# A nanobody against a DUF4262 domain-containing protein from Sphingomonadaceae

Target: MMHSDFENWLCDTVDTVGWAVLSVAPRTDSNDPEEWFSYSIGLTKTFGWPEFICFGLTTETRCHMINDAVEECRRKERAPEAGFRLSEVLNGYDTLLAEGSSIPDSYFGSAEWFARQSNIELPIKRLQLLWPDADGYFPDDNRCAEGVRLEQTPLEKA

Starting nanobody, numbered sequentially along the chain: QVQLQESGGGLVQAGGSLRVSCAASGRTLSGYTMAWFRQAPGKEREFLAAMSRSGSTDYGDSVRGRFTISRDYAKNSVDLQLDGLRPEDTAVYYCAATLLGPRFRKDYFYQYWGQGTQVTVSS

Folding the sequences together gives this model.
């Protein structure tokens, strides 16, 4: 069976590194790369953990944040769950892992493909990695700055 | 879409001063940290100064005391006053914006960028 170059890269990366991070443009006509999102693939296979998804900021920042969040959870030796505050992801601020089950499955196409190759049960378990506004409020708080909250809300319509 | 446009660059003698300005158009950036970076040929992009939406500032070590950032929220603009200029300050000066705070100095934290304005300091 032939896999695409991307699929081969994904499998190789998870096997050698432990997980991959994929950055994806949303299903809109926008060319603004700041509307992209990033998510992990392989945390479930490697650690038995939910995958992480992050919205907003820049692609490089989201990739650093996801990688640093994984490394902090590894150091703490505890499976990540909703409500975890992570202090080693953004200097001077906590980040927050939040429940991600309401995020549509369509966001996770390559993670679903990988899960099928790895006999991992669907739907993909996932957490959203939240970043706060300048005052430390997260998007689930009404005090959070509107721009920060809107950038972390999955795109649903225009 | 957000557009950032720098102006005010030019040629100046060593010891002189310039003021570079950045105007934002499209979306308001009132909730954003605004910052200045520079890049000389063959060098990495260098953080100079940032100001948060609340007026909190941070300055790069090489320019602290010489450069001053200021912001006009009504005009949706940010300026950098460049004093005591030296030939090594010659660079393209960039305006940038992020929703993170001013202590995040790396260029990859910044979501929007201008085209840059050239500042040349003659000896």

Every structure and every effect on binding described here comes from computation, not measurement.

## The CDR3 loop

Q: Is the nanobody mutant Leu99Met predicted to bind at least as well as the starting design, our first incumbent?

A: No, it falls far short. Leu99 in CDR3 rests against target Trp131, Val148 and Glu151, whereas the mutant cannot be placed reliably. This largely hydrophobic patch may prefer branched leucine to the longer, more flexible methionine.

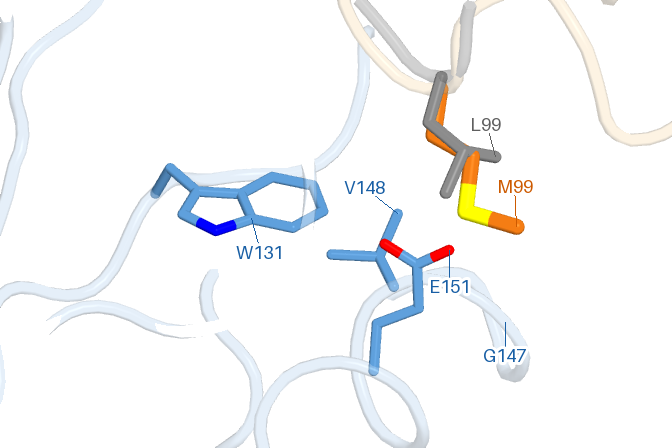
Leu99Met beside target Trp131, Gly147, Val148 and Glu151, with the old side chain gray, the new one orange and target residues blue. Dashes in these pictures mark polar contacts in a single prediction; the text goes by what most predictions agree on, which may be fewer bonds.

Q: Does Tyr108Ile undermine the incumbent's predicted binding?

A: Yes, severely. Tyr108 makes backbone hydrogen bonds to target Thr58 and Thr61 and lies against Glu60 and His64. Isoleucine yields no dependable complex, perhaps because it cannot cover this helix as a flat ring does.

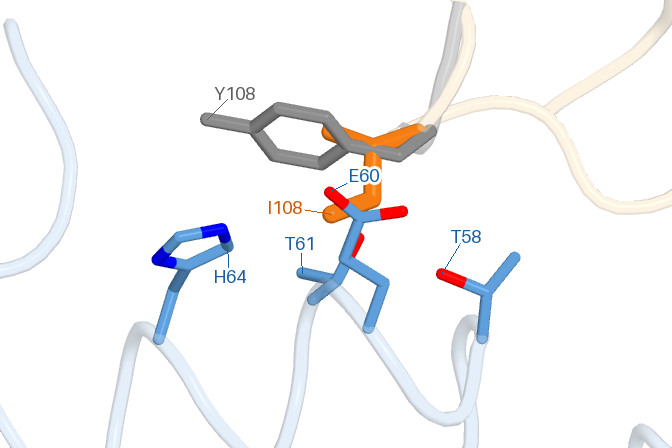
Tyr108Ile, overlaid on the earlier pose, with target Thr58, Glu60, Thr61 and His64.

Q: Does Arg103Phe improve modelled binding?

A: No, it declines sharply. Arg103 only grazes target Gly92 and Tyr93, yet phenylalanine leaves the binding position uncertain. Such faint contacts do not explain the loss.

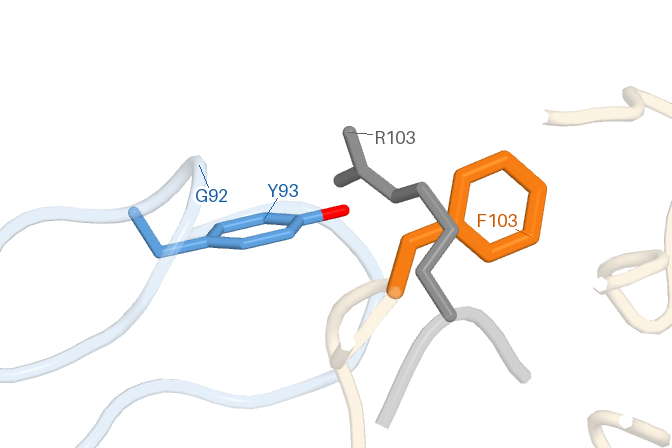
Arg103Phe near target Gly92 and Tyr93.

## CDR1 and the later part of CDR3

Q: Should Gly31Asp count as a predicted gain in binding?

A: Yes, and it becomes the incumbent. Gly31 in CDR1 has no consistent partner, while aspartate sits against target Ala145 and hydrogen-bonds to the Gly147 backbone. A short carboxylate suits the exposed backbone amides at the start of a helix, which plausibly explains the gain.

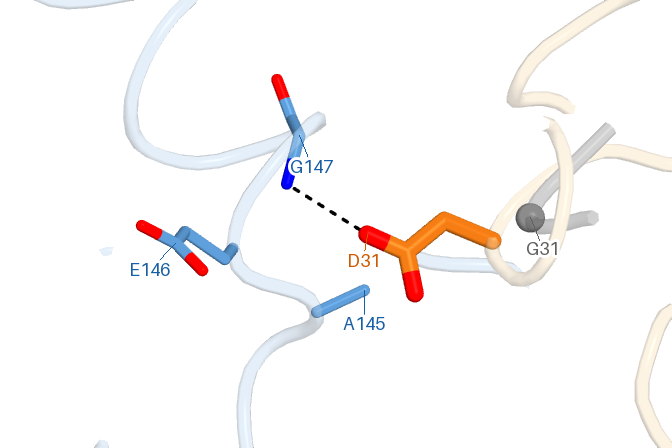
Gly31Asp with target Ala145, Glu146 and Gly147.

Q: Does Gln111Lys meet the incumbent's standard in the predictions?

A: Yes, it roughly matches it, and Gln111 stays. Both side chains lean on target Leu57. Lysine replaces a hydrogen bond to target Glu151 with a salt bridge and also bonds to the Leu57 backbone. The cost of taking a charge out of water may offset these additions.

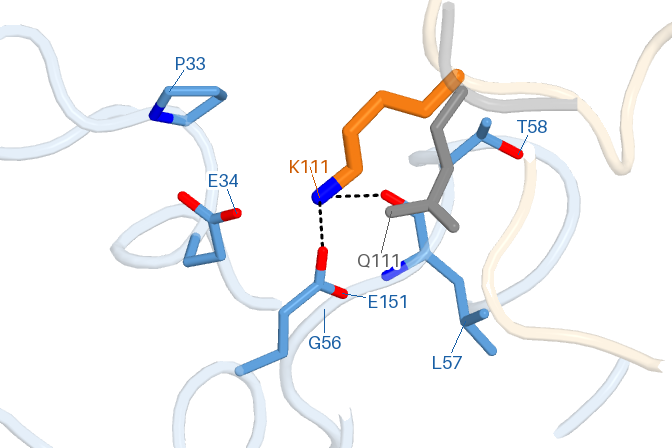
Gln111Lys among target residues including Leu57, Thr58 and Glu151.

Q: Is Phe109Asn expected to weaken the incumbent's hold?

A: No, it builds on it and is carried forward alongside Asp31. Phenylalanine simply rests on target Thr61, whereas asparagine hydrogen-bonds to it. An amide may be a better neighbor for threonine than a wholly nonpolar ring.

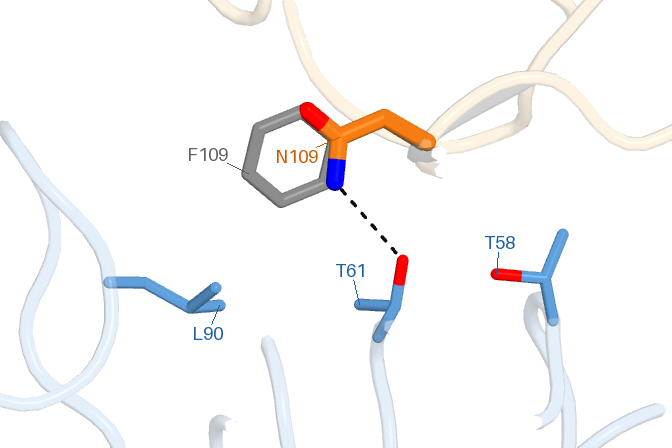
Phe109Asn with target Thr58, Thr61 and Leu90.

Q: Does Arg27Lys bring better computed binding?

A: No, it is on a par, so Arg27 remains. This CDR1 arginine forms a salt bridge with target Glu34, while lysine finds no lasting contact. The bridge apparently contributes little.

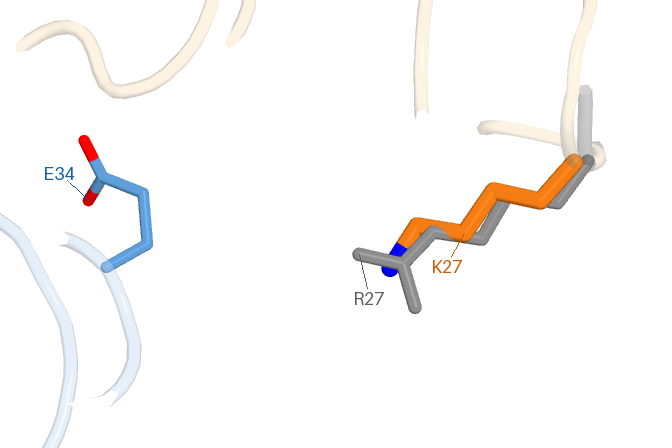
Arg27Lys near target Glu34.

Q: Does Asn109Tyr qualify as a predicted gain?

A: No, it is about neutral, and Asn109 is kept. Tyrosine exchanges the hydrogen bond to target Thr61 for packing against it, so that bond is dispensable in this design. Its polar hydroxyl may set it apart from phenylalanine, though the contacts do not show how.

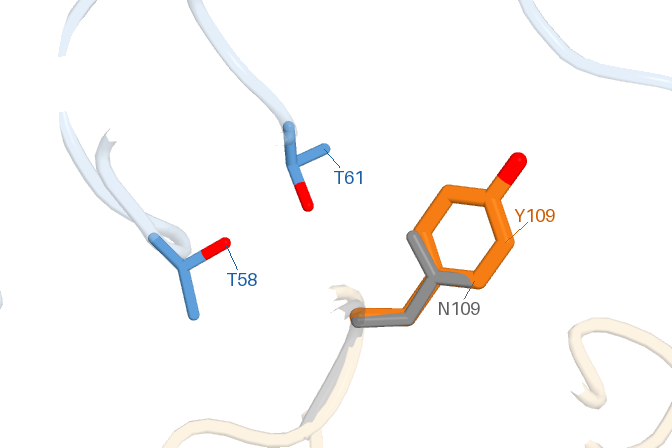
Asn109Tyr beside target Thr58 and Thr61.

Q: Is Tyr110Leu predicted to hold its own against the incumbent?

A: No, it lags far behind. Tyr110 only brushes target Thr58, but with leucine no convincing complex emerges. The ring may support the shape of CDR3, something its target contacts cannot establish.

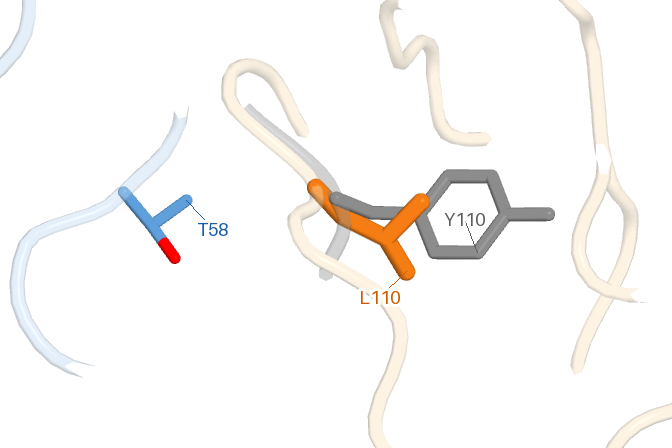
Tyr110Leu, superimposed on the earlier pose, near target Thr58.

## Contacts across the three loops

Q: Does Ser52Thr erode modelled binding?

A: Yes, it does. Ser52 in CDR2 lightly touches target Ala134, and threonine makes no persistent contact. Its extra methyl group may be awkward in this part of the loop.

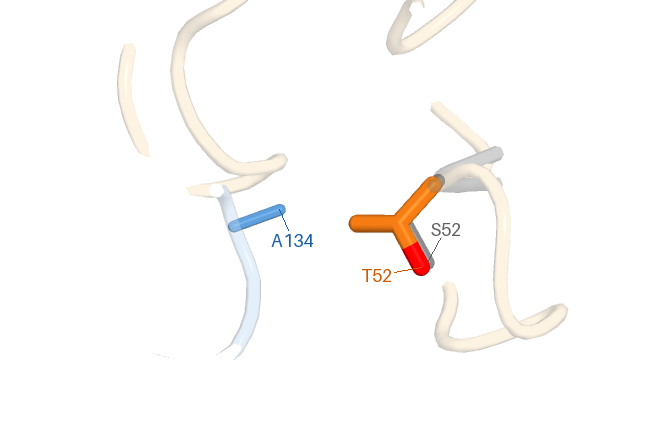
Ser52Thr near target Ala134.

Q: Is binding expected to improve with Phe104Thr?

A: No, it drops steeply. Phe104 in CDR3 lies against target Leu90 and Tyr93. Threonine holds neither, and the nanobody shifts. Its Asp31 loses target Ala145 and Gly147, and its Arg53 loses a salt bridge to target Asp133. New contacts from binder Arg53, Pro102 and Tyr112 evidently do not compensate, suggesting that position 104 helps set the whole orientation.

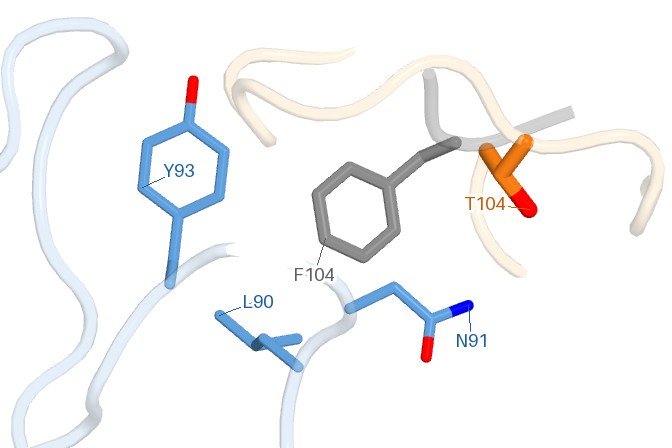
Phe104Thr with target Leu90, Asn91 and Tyr93.

Q: Do the predictions make Tyr32Arg a gain-of-binding mutant?

A: No, it loses heavily. Tyr32 in CDR1 skims target Glu34 and Glu151. Arginine forms a salt bridge with Glu151, and binder Gln111 gains a hydrogen bond to the target Leu57 backbone. These added contacts leave the loss unexplained, although the ring may have a structural role within the nanobody.

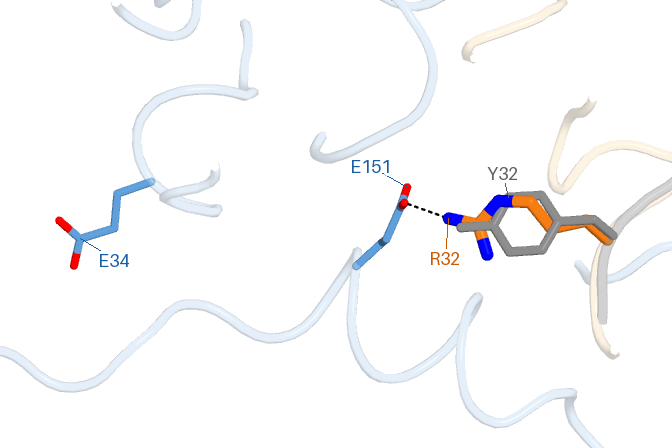
Tyr32Arg with target Glu34 and Glu151.

Q: Does Phe104Asn reach the incumbent's level of computed binding?

A: Yes, it surpasses it and joins Asp31 and Asn109 in the new incumbent. Asparagine gives up target Tyr93 but keeps Leu90 and hydrogen-bonds to the Asn91 backbone. Binder Arg103 now also settles against Asn91, bonding to it through the backbone. Since threonine fares badly, polarity alone is insufficient; the amide's reach and geometry probably matter.

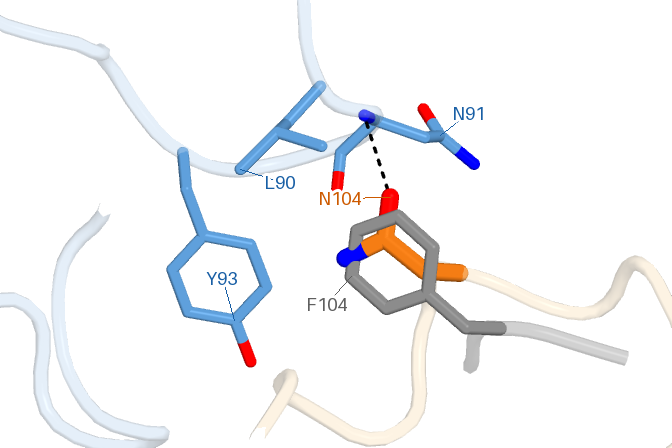
Phe104Asn beside target Leu90, Asn91 and Tyr93.

Q: Does Ser52Val damage the predicted interface?

A: Yes, badly. Beyond serine's faint contact with target Ala134, the mutant loses the packing of binder Arg53 on target Ala145 and the hydrogen bond from binder Ser54 to target Asp135. Valine and threonine both branch close to the backbone, so CDR2 may need a smaller side chain here.

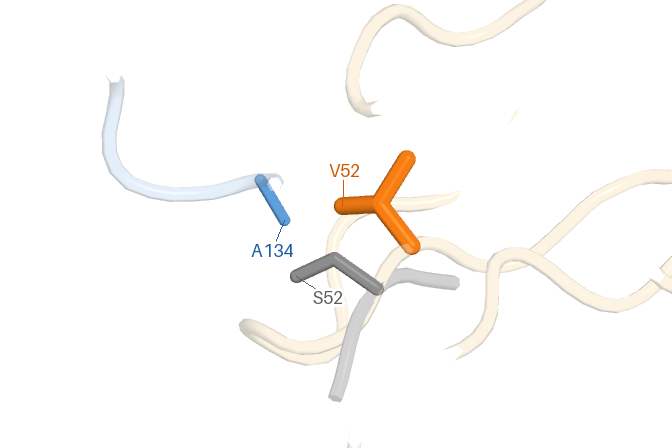
Ser52Val near target Ala134.

## CDR3 against target Leu57, Thr61 and Leu90

Q: Does Leu100Ala raise the modelled affinity?

A: No, it lowers it greatly. Leu100 nestles among target Leu57, Leu90 and Trp131, and the alanine mutant has no well-defined placement. A lone methyl group probably leaves this hydrophobic site unfilled.

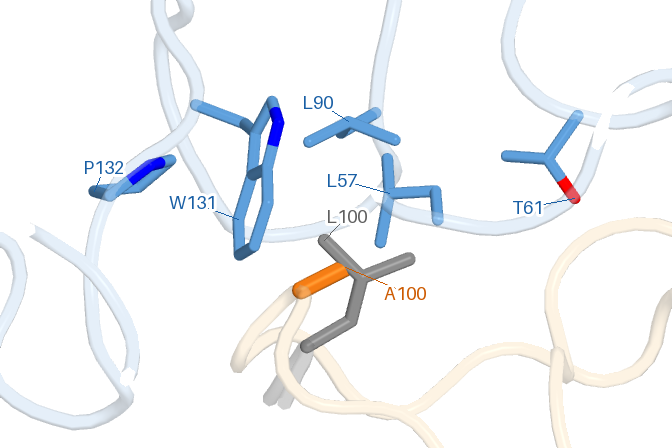
Leu100Ala among target residues including Leu57, Leu90 and Trp131.

Q: With Asn104 now in place, is Asn109Tyr a predicted gain?

A: No, it is a large loss. Asn109 hydrogen-bonds to target Thr61, while tyrosine now gives no trustworthy complex. The same substitution is neutral alongside Phe104, so the two positions appear coupled, though the contacts do not reveal why.

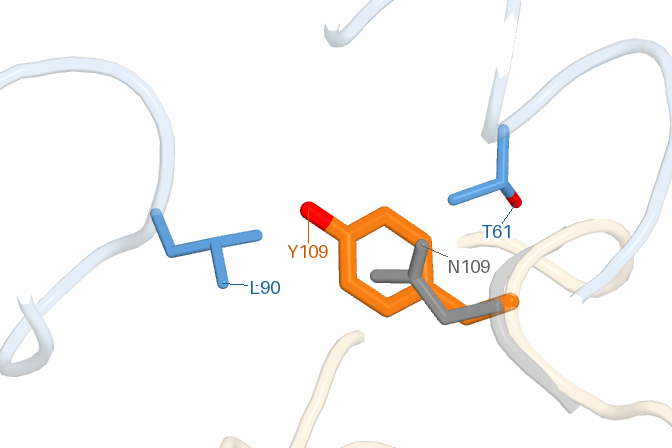
Asn109Tyr with target Thr61 and Leu90.

## What the target wants

The best design combines Gly31Asp, Phe104Asn and Phe109Asn. It has a confidently modelled interface and is predicted to bind far better than the starting nanobody.

Final sequence: QVQLQESGGGLVQAGGSLRVSCAASGRTLSDYTMAWFRQAPGKEREFLAAMSRSGSTDYGDSVRGRFTISRDYAKNSVDLQLDGLRPEDTAVYYCAATLLGPRNRKDYNYQYWGQGTQVTVSS

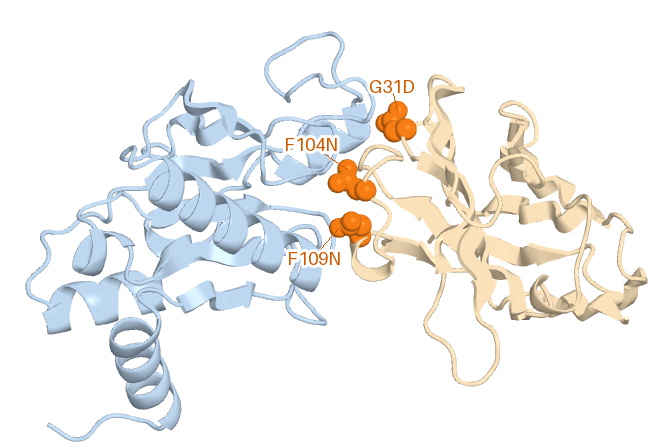
The final complex, with the target pale blue, the nanobody pale orange and the substituted side chains as orange spheres.

The predictions favor an interface carried mainly by CDR3. Binder Leu99 and Leu100 cover the hydrophobic surface around target Leu57, Leu90, Trp131 and Val148, while Tyr108 supplies a ring against target Glu60, Thr61 and His64.

Around this core, they favor short polar side chains that reach a partner: Asp31 to the target Gly147 backbone, Asn104 to the target Asn91 backbone and Asn109 to target Thr61. In CDR2, Arg53 pairs with target Asp133 and Asp135, and Ser54 bonds to Asp135, although neither binder position is tested directly. Lysine is tolerated at binder positions 27 and 111 without benefit.

The predictions disfavor methionine at binder position 99, alanine at 100, isoleucine at 108, threonine at 104, threonine or valine at 52, and tyrosine at 109 once Asn104 is present. They also favor keeping binder Tyr32, Arg103 and Tyr110, whose tested replacements are costly even though the original contacts are faint.